An aspartate, set in a loop just beyond the end of a helix, was the landmark of the binding site on the target, a MarR family transcriptional regulator from Bradyrhizobium. The binder was a nanobody, numbered here sequentially rather than by an antibody scheme. All structures and binding effects described below came from computation, not from measurement.

Target sequence: MRAEHRLIFLLTVAYRRLQRAVEQETAAHDLTSAQAGVLFFLGRNDGALIGDVSQAVDIVPSAMSGLADRMERAGLVKRRRDGEDGRSQRLHLTAAGQELGKRAATRTRAINNRLMDGFSEAEIDVVSRWLTSLQEKFPKDKDG

Starting nanobody: EVQLVESGGGLVQAGGSLRLSCVASGIILSIKIMAWYRQPPGNERDWVATIHRDLIVYADSVKGRFTVSRDNAKNTLYLQMNSLEPEDTATYYCWDFRNDIWGQGTLVTVSS

The predicted pose of the binder on its target:
Amino acid sequence: MRAEHRLIFLLTVAYRRLQRAVEQETAAHDLTSAQAGVLFFLGRNDGALIGDVSQAVDIVPSAMSGLADRMERAGLVKRRRDGEDGRSQRLHLTAAGQELGKRAATRTRAINNRLMDGFSEAEIDVVSRWLTSLQEKFPKDKDG
Amino acid sequence: EVQLVESGGGLVQAGGSLRLSCVASGIILSIKIMAWYRQPPGNERDWVATIHRDLIVYADSVKGRFTVSRDNAKNTLYLQMNSLEPEDTATYYCWDFRNDIWGQGTLVTVSS
């Protein structure tokens, strides 16, 4: 099997296994991965522009609008107009959103600890750089 | 199939109390993000409260007067409403966050 073919298989298997573990954690919080991602991002960037949140969680703007509506209806976030003209919107965490985000982050931290177990910081830094670089090598495309 | 059935609404005088129930089937309430909403006549639905496990958060307009609780054995969510005011007149709904499912609602009318 050629080397690039092995990397594709390794990534595919790793993704499927990790996705199952993450879904078990999001079911425990009654959140999707995207919803948890919004809470995590706002936990470090409260009041971010809704477009910046969309980009950070890697979803298209049209899907972000519906996701924000759902989370606002649950009392987890609030939309605020940016300036008086209301042309931009920012998302803020509520007290409920902050607490739920903390609970979800604790479980996500446990998964991350398992991922890093057995490897040095230097080794994890290399893996992190490589995985991040894949976003530039394979940019998002509407047609896939 | 997930179903939510609200009950306990009715006519009450200002200053009175009511307890609403939301009986769920097809889901286990103890692990779900659930909310109470209300829709005053001719107005949009307003958020009242959200519950997940032991986390409960209220809208400012009802804080201190309304209490959410859950009976896991009966798979039932409650909204205890005290010190009711005419402005609390609305149809009250429970809502399943993950499935985006609403109950049919129960009408609360608070007379002056």

That aspartate, target Asp30, formed a salt bridge with binder Lys32 in the starting model. Elsewhere, the nanobody's CDR3 lay against the target helix bearing Arg70, Arg73 and Ala74, while CDR2 reached toward Ala96, Glu99 and Arg103. Each mutant was made from the best design so far, the incumbent, and was compared with it.

The T50I mutant, altered in CDR2, was predicted to bind less tightly than the starting design. Binder Thr50 had formed a hydrogen bond with the backbone of target Ala74, and isoleucine has no hydroxyl with which to do so. The mutant could not be placed reliably on the target, so the loss of that bond was a plausible cause rather than a demonstrated one.

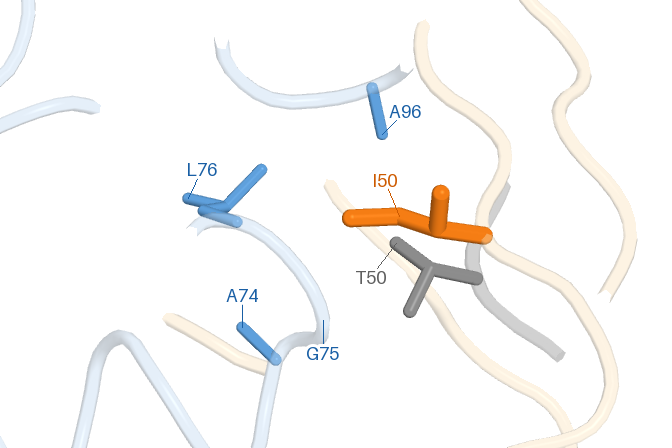
The T50I edit near target Ala74, Gly75 and Leu76, with the old side chain in gray, the new one in orange and target residues in blue. Throughout, dashed lines are the polar contacts of just the one model drawn; the description keeps to bonds found in a majority of the models.

The combination of I31L, R53F and R98K was likely a setback for predicted binding. Binder Ile31 in CDR1 had only grazed target Asp30, and Arg53 in CDR2 had donated a hydrogen bond to the backbone of target Ala28. Arg98 in CDR3 had rested against target Asp30 and Thr32, with its backbone bonded to target Arg70. No dependable complex emerged, and the blame could not be assigned to any single edit.

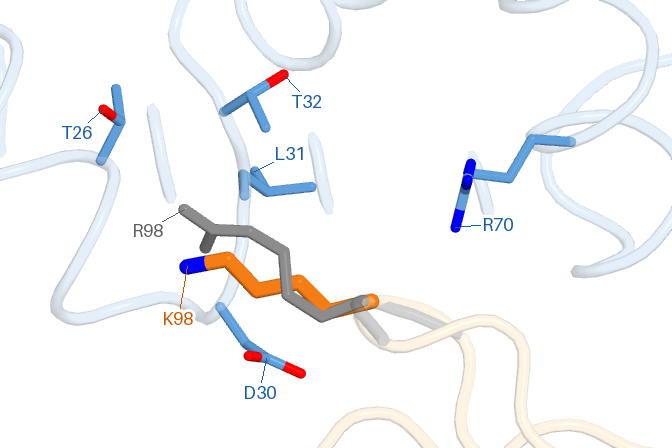
The R98K edit near target Asp30, Leu31, Thr32 and Arg70.

For I33K, in CDR1, computed binding was weakened relative to the incumbent. Binder Ile33 had lain against target Asp30 and Leu31 and had bonded to Asp30 through its backbone. Lysine might seem a natural partner for an aspartate, but the mutant's position on the target was uncertain. The spot probably suited a branched hydrocarbon better than a long, charged chain.

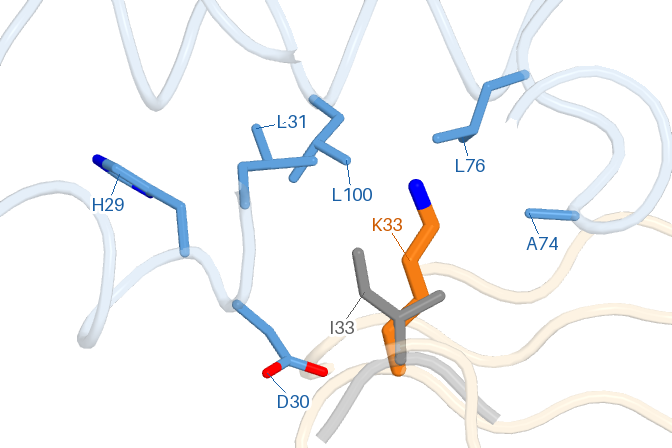
The I33K edit, laid onto the earlier design's pose, near target His29, Asp30 and Leu31.

Next to the incumbent, the V57A mutant was predicted to bind far better. Binder Val57 in CDR2 had pressed against target Ala96, whereas the smaller alanine only brushed it. Trimming the side chain may have relieved crowding and let the nanobody settle, although the contacts alone did not explain so large a gain. This mutant became the incumbent.

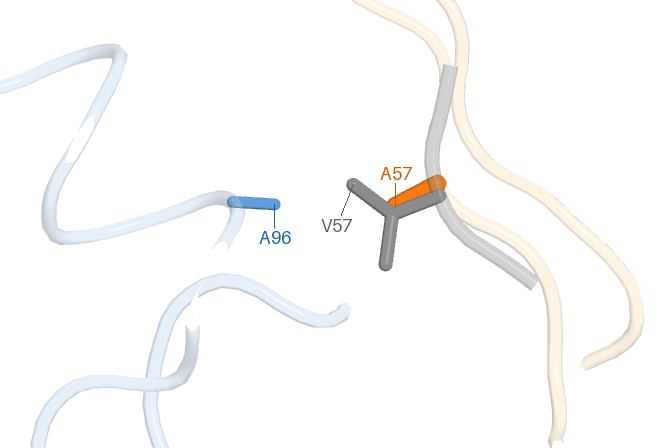
The V57A edit opposite target Ala96.

F97R, in CDR3, made the modelled interaction much weaker. The ring of binder Phe97 had nestled among target Leu31, Gln35, Arg70, Met71 and Ala74, and its backbone had bonded to Arg70. The mutant gave no trustworthy arrangement. Arginine would presumably have brought a positive charge into a largely nonpolar recess, next to an arginine of the target.

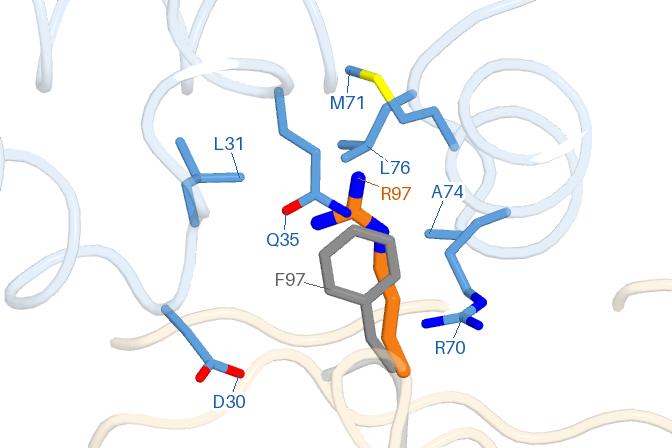
The F97R edit, laid onto the earlier design's pose, among target Leu31, Gln35, Arg70, Met71 and Ala74.

Given A57K, the expected binding was greatly diminished. Binder Ala57 had made only glancing contact with target Ala96, and with lysine there the complex was no longer well defined. Taken with the valine result, this suggested little room at that point in CDR2, though the added charge may also have mattered.

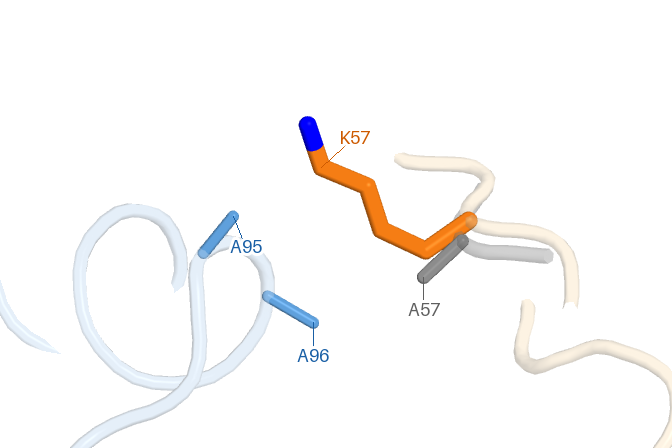
The A57K edit near target Ala95 and Ala96.

The I31Y mutant was predicted to bind about as tightly as the incumbent. Binder Ile31 had skimmed target Asp30, and the tyrosine skimmed both Asp30 and Ala28. This CDR1 position apparently lay at the rim, where a larger side chain could fit without contributing much. The edit was not kept.

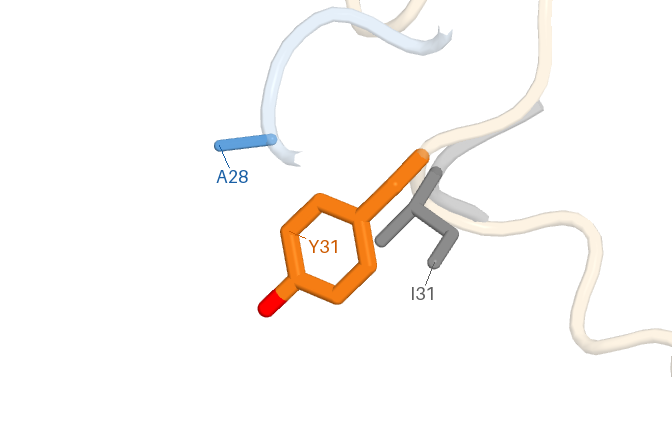
The I31Y edit near target Ala28.

F97I was likely a severe setback for modelled binding. The close fit of binder Phe97 against target Leu31, Met71, Ala74 and their neighbours gave way to an unresolved complex. Since isoleucine is also hydrophobic, the recess seemed to need the reach or flat shape of the ring as well as its nonpolar character.

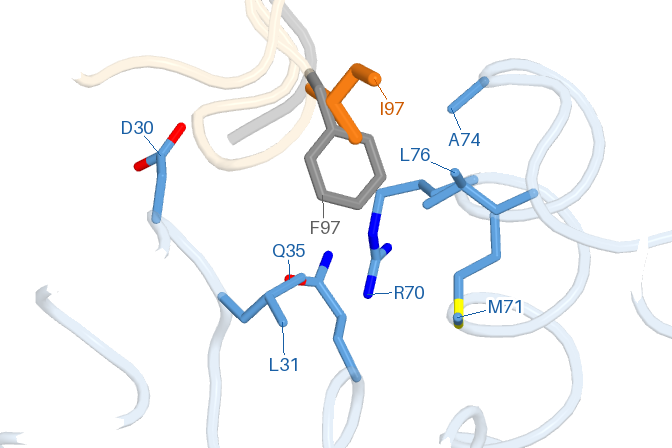
The F97I edit among target Leu31, Gln35, Arg70, Met71 and Ala74.

With F97K, computed binding was sharply weakened. No reliable complex was obtained once binder Phe97 was gone from the recess beside target Arg70 and Met71. Lysine is long enough to enter, but its thin, flexible chain and charged tip were probably a poor substitute for an aromatic face.

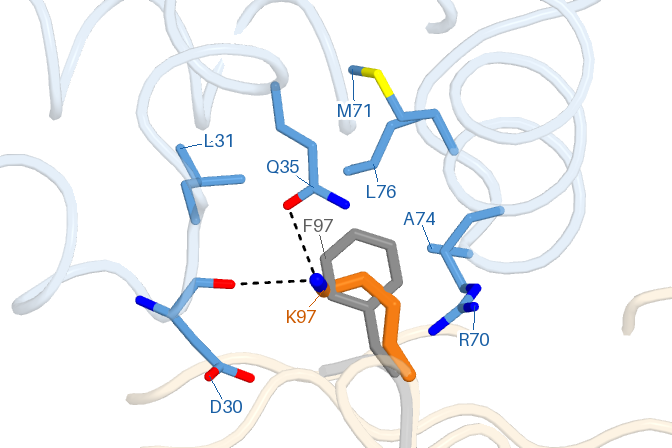
The F97K edit among target Leu31, Gln35, Arg70, Met71 and Ala74.

Compared with the incumbent, the D100A mutant was predicted to bind far worse. Binder Asp100 in CDR3 had leaned on target Arg70 and formed salt bridges with both Arg70 and Arg73. Alanine cannot pair with either, and the mutant's placement became doubtful. The carboxylate thus appeared to anchor the loop to this basic stretch of helix.

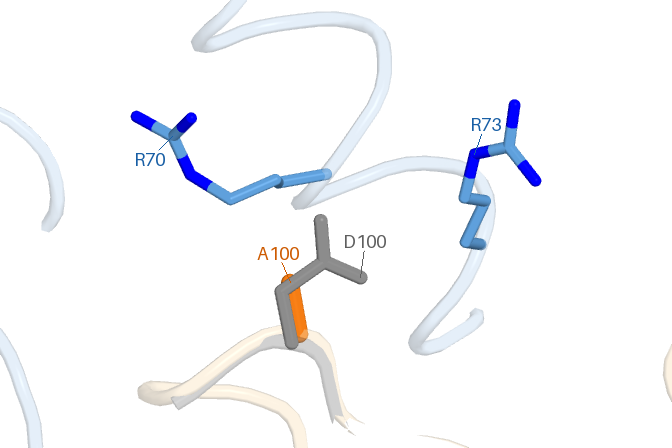
The D100A edit facing target Arg70 and Arg73.

R53Q made the modelled interaction stronger. Binder Arg53 had bonded to the backbone of target Ala28, while the glutamine only lightly met target Ala28, His29 and Arg103. Binder Arg98 also lost its contact with target Thr32. These changes did not account for the gain, but removing a positive charge near target Arg103 may have eased repulsion. The earlier phenylalanine had removed that charge too, though its effect was obscured by the accompanying edits. R53Q joined V57A in the incumbent.

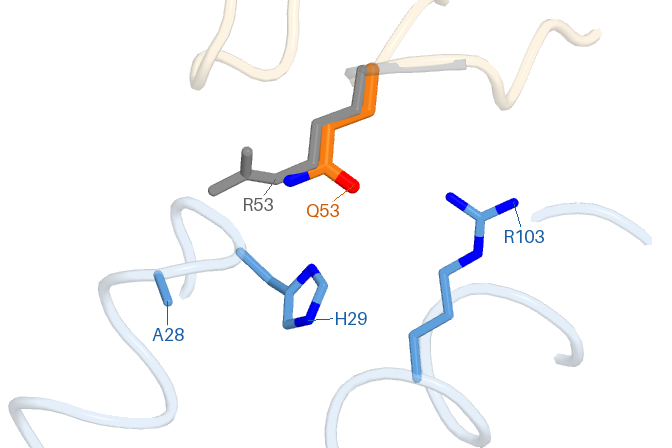
The R53Q edit near target Ala28, His29 and Arg103.

Given M34I, in CDR1, the expected binding was essentially unaltered. Neither methionine nor isoleucine made lasting contact with the target. Binder Thr50 no longer rested against target Ala74, with no evident cost, and the incumbent was retained.

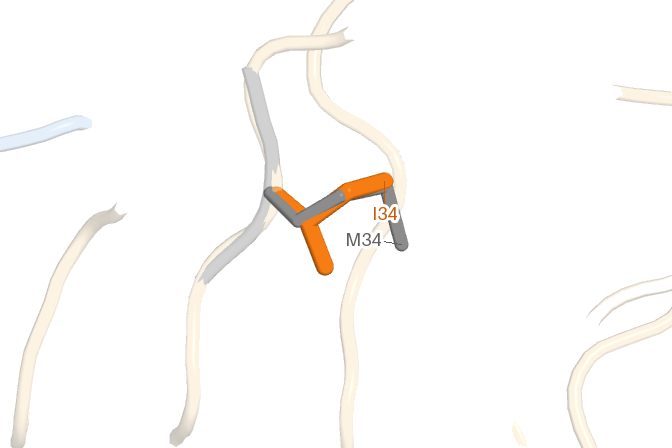
The M34I edit, with no target residue close enough to be drawn.

The F97K mutant, now made on the background carrying Gln53, was predicted to bind far less tightly than the incumbent. This time its contacts could be examined. Binder Lys97 kept the backbone bond to target Arg70, lay against Arg70 and Ala74, and added hydrogen bonds to target Gln35 and the backbone of target Asp30. Binder Arg98 also moved against Asp30. However, the ring's snug contacts with target Gln35 and Met71 were gone, and the new polar bonds apparently could not make up for them.

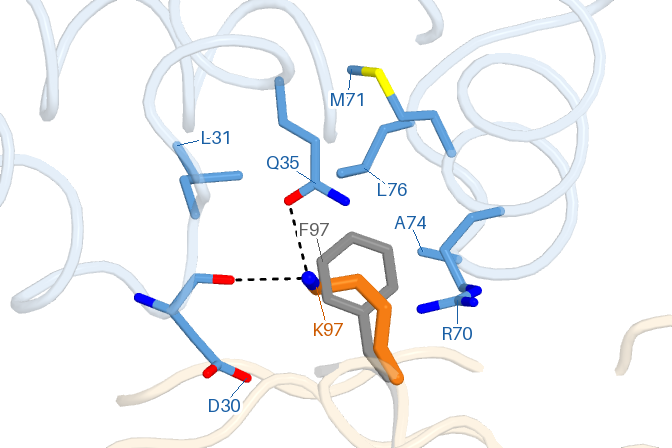
The F97K edit on the Gln53 background, among target Asp30, Gln35, Arg70, Met71 and Ala74.

R98Y was likely a step backward in predicted binding. In the incumbent, binder Arg98 had formed a salt bridge with target Asp30. The tyrosine instead spread over target Asp30, Leu31 and Thr32 and made a backbone bond to target Arg70. The charge pairing seemed to be worth more than this broader contact.

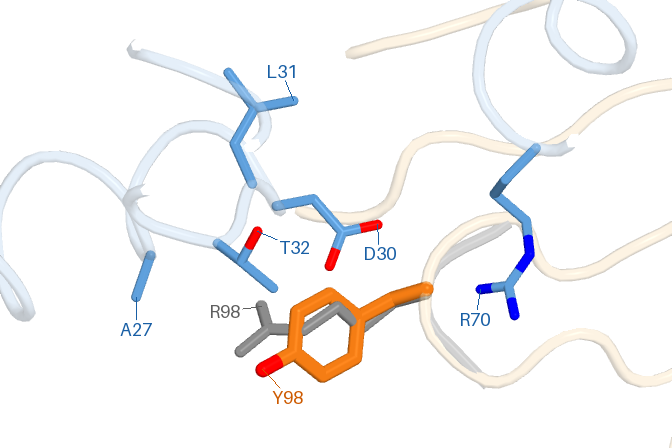
The R98Y edit near target Asp30, Leu31, Thr32 and Arg70.

For S30E, I31N and Q53Y together, computed binding improved on the incumbent. Binder position 30 made no persistent target contact as either serine or glutamate. Binder Asn31 extended the light touch of isoleucine on target Ala28 and Asp30 to include Ala27 and His29, and binder Tyr53 grazed target Ala28, His29 and Arg103 as glutamine had. These faint contacts offered no clear explanation, and no edit could be credited alone. All three were kept.

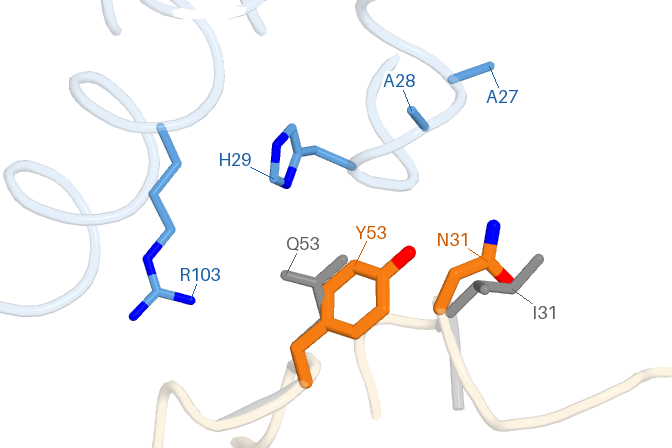
The I31N and Q53Y edits near target Ala27, Ala28, His29 and Arg103.

This mutant was the best design overall, differing from the start by S30E, I31N, R53Y and V57A. Its interface was modelled with confidence, and it was predicted to bind far better than the starting nanobody.

Final nanobody: EVQLVESGGGLVQAGGSLRLSCVASGIILENKIMAWYRQPPGNERDWVATIHYDLIAYADSVKGRFTVSRDNAKNTLYLQMNSLEPEDTATYYCWDFRNDIWGQGTLVTVSS

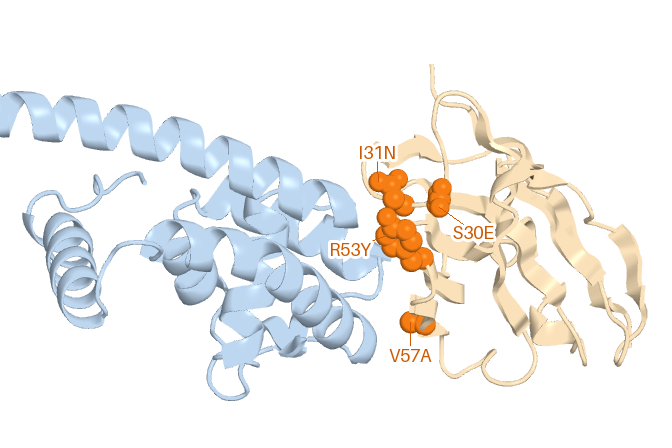
The whole final complex, with the target in pale blue, the binder in pale orange and the side chains that differ from the start as orange spheres.

Taken together, the predictions favored a binder anchored by CDR3, with phenylalanine at position 97 against target Gln35, Arg70 and Ala74, aspartate at 100 paired with target Arg70 and Arg73, and arginine at 98 paired with target Asp30. They also favored keeping hydrophobic Ile33 beside target Asp30, the hydroxyl of Thr50 at the backbone of target Ala74, and a side chain as small as alanine at 57, opposite target Ala96. Binder Tyr37, Trp47, His52, Asp54, Leu55 and Trp95 also contributed to the modelled interface but were never varied. The rim was more permissive, accepting several residues at 31 and favoring neutral glutamine over arginine at 53, where tyrosine served in combination. The predictions argued against lysine at 33 or 57, against giving up the charges at 98 and 100, and against trading the ring at 97 for an aliphatic or basic side chain, even one that added hydrogen bonds.